# A nanobody against a Pseudomonas pyridoxamine 5'-phosphate oxidase family protein

The target is a pyridoxamine 5'-phosphate oxidase family protein from Pseudomonas, possibly just one domain of it.

Target sequence: MIEITADMEVIIKQAILSSVVTFNENGTPNVSLKASLTVVSGGLYFIDIASPQTILNLRLNPAVEINVIDITQRRGYRFKGRALILLSNEDEFLVIANWVRAANGPEHPVHHVIKIEATSITPLLSPARVYGQSSSKSK

Starting nanobody, numbered sequentially along the chain: QVQLQESGGGLVQAGGSLRLSCAVSGIEVKYIAMYWYRQAPGKQRELVAIIRVFGRTEYADSAKGRFTISRDNTKNTVYLQMDNLKPEDTAVYYCNADIFKTDYWGQGTQVTVSS

Backbone model:
Amino acid sequence: MIEITADMEVIIKQAILSSVVTFNENGTPNVSLKASLTVVSGGLYFIDIASPQTILNLRLNPAVEINVIDITQRRGYRFKGRALILLSNEDEFLVIANWVRAANGPEHPVHHVIKIEATSITPLLSPARVYGQSSSKSK
Amino acid sequence: QVQLQESGGGLVQAGGSLRLSCAVSGIEVKYIAMYWYRQAPGKQRELVAIIRVFGRTEYADSAKGRFTISRDNTKNTVYLQMDNLKPEDTAVYYCNADIFKTDYWGQGTQVTVSS
């Protein structure tokens, strides 16, 4: 199991949006934006409220990619892996549903909670930031 | 909506004990990780203890063996039992929860350990 590090949690907390990429049945990409990417006890999750295409896609093909960027630091992470759609009686669903309702009100909808089992995690850095730092000639 | 309120601080002799309470409203404590921090005068706020979702506990080195974090789900309250108190434990103690990108803090309770 790939570990979610403290730096990844910081980036996830600071990001406003993440991109969730799934595959449509015809092989074309589907992207939805989620404000709900979060970490619970080392696990990675997002909530779906109104993205039925994302849920349909994940039921047919659980392959998923999630990009999260902290715009202020111009860096982030790419998570590639498999999605699991949690049942509403699972402990992790209940935790996240209660978090969402505590933050947004008791009537806030939580239709699906999706766990991400990451198979690879790579940093995302601005190319201009990386090249500027790497091309310095001074010792 | 989520609110944390500490109590149980006071003056205690070195070697004594206190139990701090953090009453939680707006969410059930069984669904959240709860933290105790402390801040002595002129010092940075430091982590003391954690109780995680599903009950695992972690302690700062200065607290290990002397402090115990626990919770009571029926009272919706998290506790910090502090035993064998030392003058260097004198600080304002705060409970904290980090829920869905928002930090919640209590107002703090003063603990003073006299020599």

Every structure here, and every gain, loss or tie in binding, is a computed estimate rather than a measurement.

## The CDR1 loop

The first variant carries M34I, at the end of the binder's CDR1. The starting design cannot be placed on the target with confidence, so M34 has no contacts to describe. With this replacement, the starting design is predicted to be outperformed. I34 makes no consistent contact with the target, so contacts do not explain the gain. This position usually faces the nanobody's core, where a branched side chain may steady the loop. The variant becomes the baseline, the best design so far and the one on which new replacements are made.

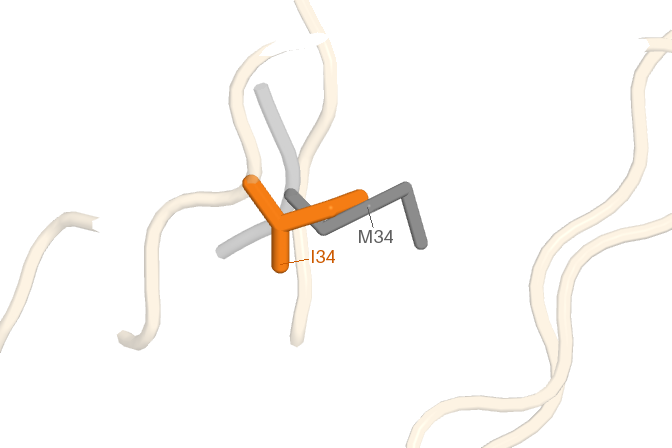
M34I, with no target residue near enough to draw; close-ups show the old side chain in gray, the new one in orange and target residues in blue. Each close-up shows one of several predicted models, with close polar atoms joined by dashes; the discussion ignores those that don't recur across predictions.

Next is Y31N. The binder's Y31 lies against L94, V95 and N98 of a target helix, and its backbone hydrogen-bonds to target W99. Predicted affinity for this variant falls steeply. No reliable pose remains, probably because a small polar amide cannot cover the helix surface as a broad ring does. Y31 stays.

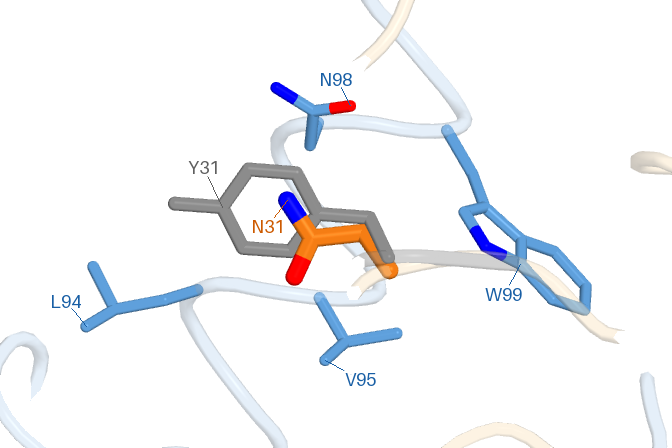
Y31N with target residues L94, V95, N98 and W99.

I32T alters the neighboring binder residue, which only grazes target W99. What it produces is weaker predicted binding, and the placement of the binder becomes uncertain. So light a contact hardly accounts for that. Isoleucine's larger, wholly nonpolar side chain may help support the loop, and it is kept.

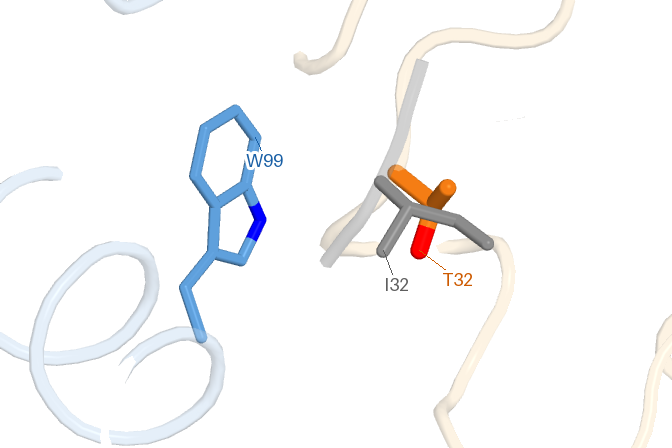
I32T beside target W99.

G26N adds a side chain where the binder just brushes target A102. Relative to the baseline, the variant is predicted to bind about the same. N26 brushes A102 just as lightly, which suggests a position at the rim of the interface. The baseline keeps its glycine.

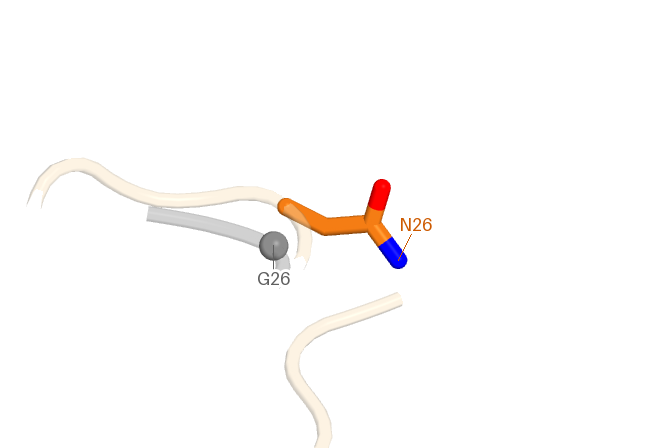
G26N, with no target residue close enough to be drawn.

I27P replaces a binder residue that rests on target W99 and A102. If it is made, the binder is expected to bind far worse. The model no longer settles on a pose. Proline both shortens the hydrophobic side chain and restricts the backbone, and either effect could disturb this contact. I27 remains.

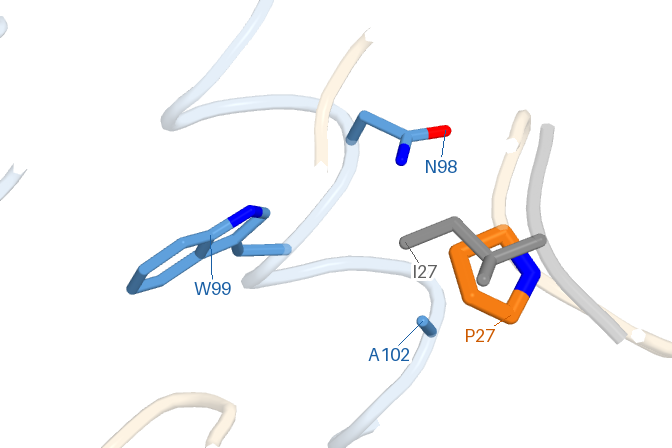
I27P with target residues N98, W99 and A102.

## CDR2 and CDR3

V53L lengthens a CDR2 side chain that sits against target V95. As long as it is included, the binder is predicted to underperform the baseline. There is no dependable pose for this variant. Leucine is hydrophobic too, so the likely problem is size or shape: it is longer and branches farther from the backbone. Valine is retained.

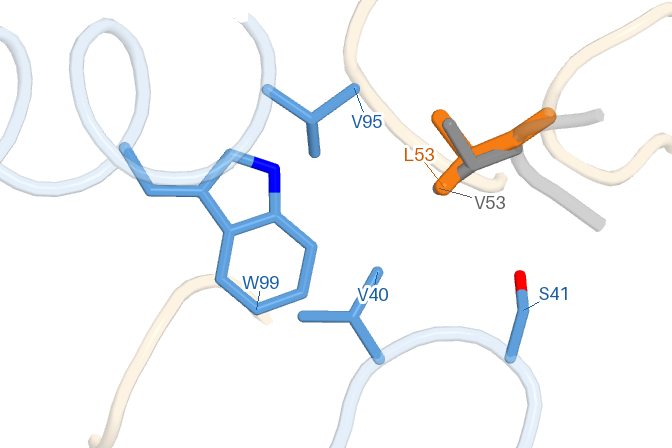
V53L with target residues V40, S41, V95 and W99.

In CDR3, D98P replaces a binder aspartate that packs against target K13 and forms a salt bridge with it. If it goes ahead, the baseline is predicted to be outperformed by a wide margin. P98 only skims target K13 and W99, and the salt bridge is gone. Elsewhere, binder I27 gains packing on target N98, while binder F100 loses its contact with target S36 and binder K101 loses a hydrogen bond to the backbone of target A35.

These contacts alone do not explain so large a gain. Proline may hold CDR3 in a shape that suits the target, a benefit that could outweigh an ion pair. D98P joins M34I in the baseline.

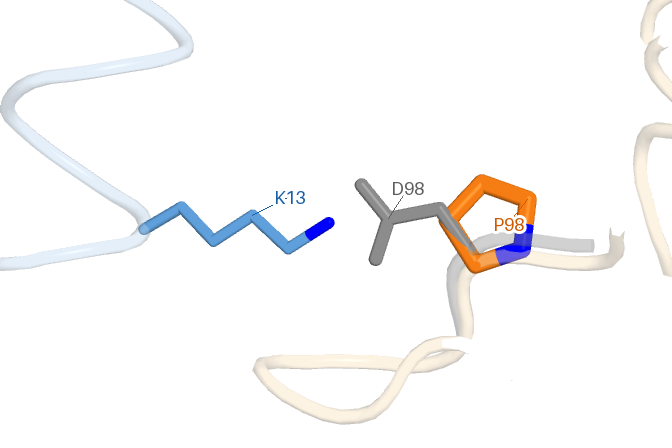
D98P beside target K13.

F100L changes the CDR3 residue that nestles among target T38, I47, W99 and V100. Predicted affinity goes down. Leucine still meets the other three but no longer packs on I47, suggesting that the full phenylalanine ring is needed to fill this mostly hydrophobic site between strands and helix. The replacement is dropped.

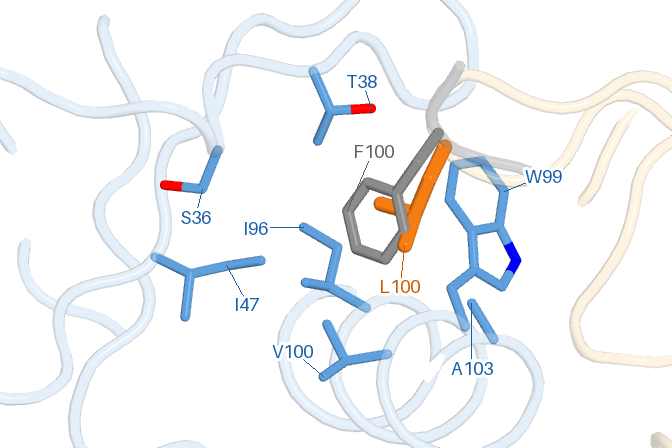
F100L among target residues including T38, I47, W99 and V100.

Back in CDR2, R52P replaces a binder arginine that has only a glancing contact with target S41. The result is tighter predicted binding. P52 itself touches S41 no more than arginine does, but its neighbors gain contacts. The backbones of binder V53 and F54 now both hydrogen-bond to target S41, and F54 also packs on target V40. Proline plausibly sets the loop so that these residues meet the target more fully. The baseline now carries M34I, R52P and D98P.

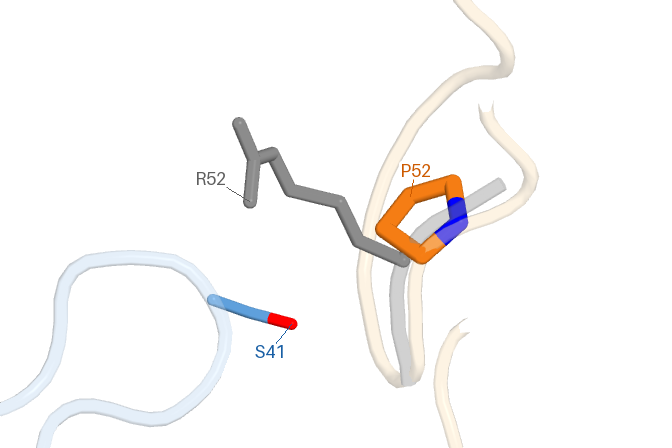
R52P beside target S41.

## Aromatic and loop positions across the CDRs

F54S replaces the CDR2 ring that spans target V40, S41, D91, E92 and V95, at a position whose backbone also bonds to S41. Relative to the baseline, the variant is predicted to bind much worse. It has no trustworthy pose. Serine could in principle keep the backbone hydrogen bond, but it offers very little packing surface, which is the likely cause. F54 stays.

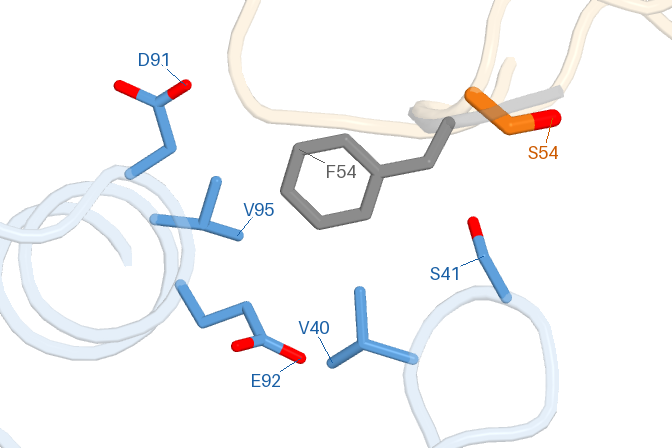
F54S laid onto the baseline's pose, with target residues V40, S41, D91, E92 and V95.

Y31R returns to the CDR1 tyrosine, with its packing on target L94, V95 and N98 and its backbone bond to target W99. With this replacement, the binder is expected to bind far worse. Yet R31 keeps all those contacts, and binder I32 even gains packing on target W99, so the contacts do not explain the loss. A flexible, charged side chain may reach the same residues while suiting the nonpolar L94 and V95 poorly. The baseline is unchanged.

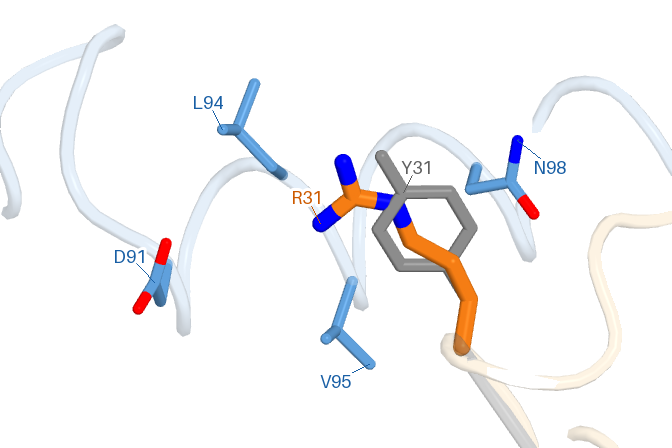
Y31R with target residues D91, L94, V95 and N98.

P98D restores the original CDR3 aspartate in place of the proline that lightly touches target K13 and W99. With it included, the binder is predicted to trail the baseline. The salt bridge to K13 returns but evidently does not compensate. Proline is thus favored both with and without R52P, consistent with a role in shaping the loop, and it is kept.

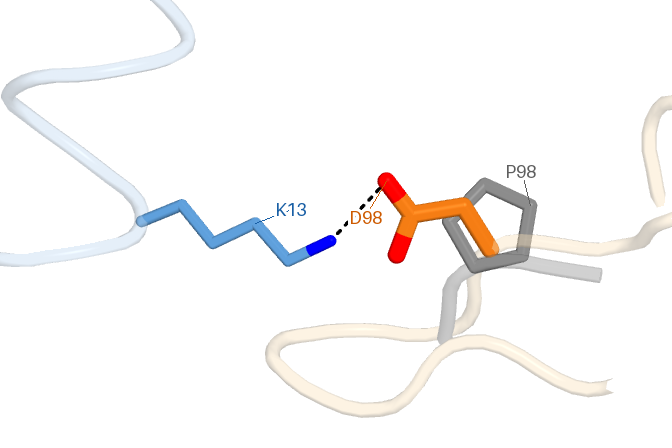
P98D beside target K13.

F54M puts a flexible hydrophobic chain in place of the binder ring that covers target V40, S41, D91, E92 and V95. If it goes ahead, the baseline is predicted to remain the better binder. M54 keeps the backbone hydrogen bond to S41 and packs on S41 and E92, but loses V40, D91 and V95. The loss is smaller than with serine, which fits the idea that this site rewards broad coverage. Phenylalanine is retained.

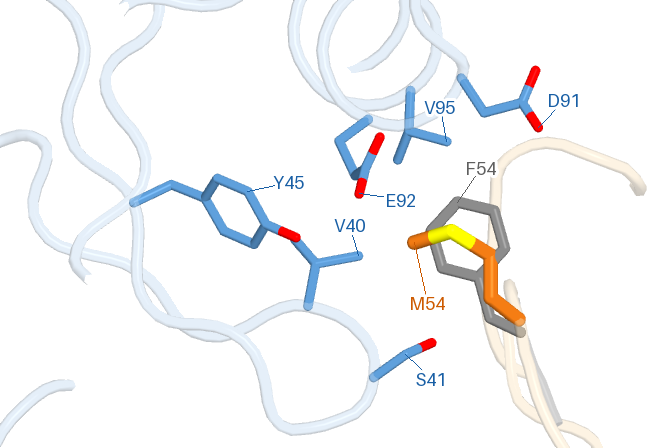
F54M with target residues including V40, S41, D91, E92 and V95.

Y31F removes only the hydroxyl from the binder ring that lies on target L94, V95 and N98. Predicted affinity stays about the same. F31 preserves that packing and the backbone bond to target W99. Taken with the asparagine and arginine variants, this suggests that the aromatic ring matters and the hydroxyl adds little. With no clear gain, the baseline keeps tyrosine.

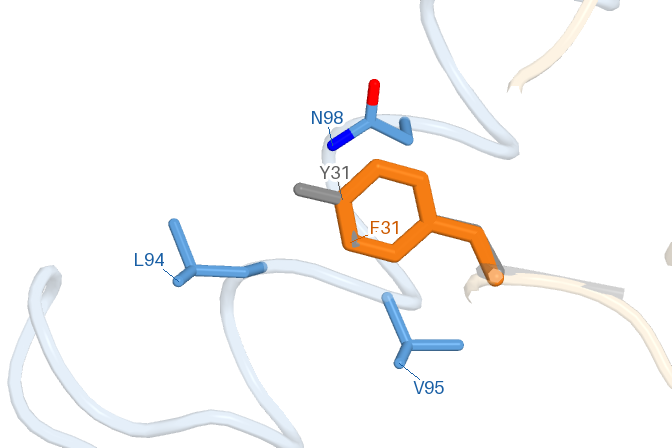
Y31F with target residues L94, V95 and N98.

G26Y places a large ring at the CDR1 position that only brushes target A102. What it produces is essentially unaltered predicted binding. Y26 still makes only that faint contact, and binder I27 loses its packing on target W99 with no clear net cost. As with asparagine, the added side chain seems to find little to engage. G26 stays.

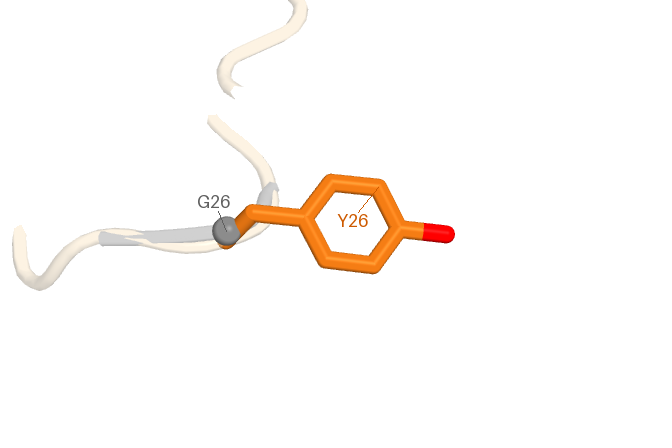
G26Y, with no target residue close enough to be drawn.

## The interface as a whole

The best design carries M34I, R52P and D98P. It is predicted to bind far better than the starting nanobody, and its interface is modelled with confidence.

Final sequence: QVQLQESGGGLVQAGGSLRLSCAVSGIEVKYIAIYWYRQAPGKQRELVAIIPVFGRTEYADSAKGRFTISRDNTKNTVYLQMDNLKPEDTAVYYCNAPIFKTDYWGQGTQVTVSS

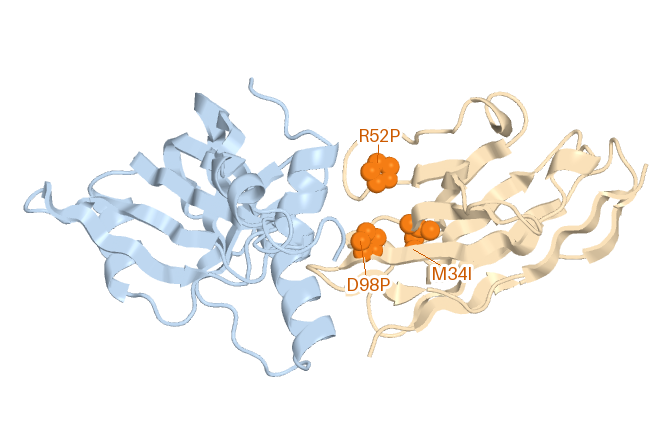
The final complex, with the target in pale blue, the binder in pale orange and the side chains that differ from the start as orange spheres.

The predictions favor a binder that covers the target helix around V95 and W99, and the adjacent strand residues, with well-fitted nonpolar side chains. Three binder rings are central: tyrosine or phenylalanine at 31 against target L94, V95 and N98; phenylalanine at 54 between target V40 and the helix; and phenylalanine at 100 reaching target I47. Binder I27 and V53 add compact hydrophobic packing. Binder I99 also packs on target W99, K101 hydrogen-bonds to the backbone of target I12 and A15, and D103 forms a salt bridge with target K13, although no variant tests these three positions.

The predictions also favor residues that hardly touch the target and probably shape the binder's loops: isoleucine at 32 and 34, and proline at 52 and 98. Proline's benefit depends on position, as it is strongly disfavored at 27. Position 26 tolerates both replacements tried and gains from neither. The changes to avoid, by these estimates, are non-aromatic substitutes for the three rings, leucine at 53, threonine at 32, and trading the proline at 98 for a salt bridge.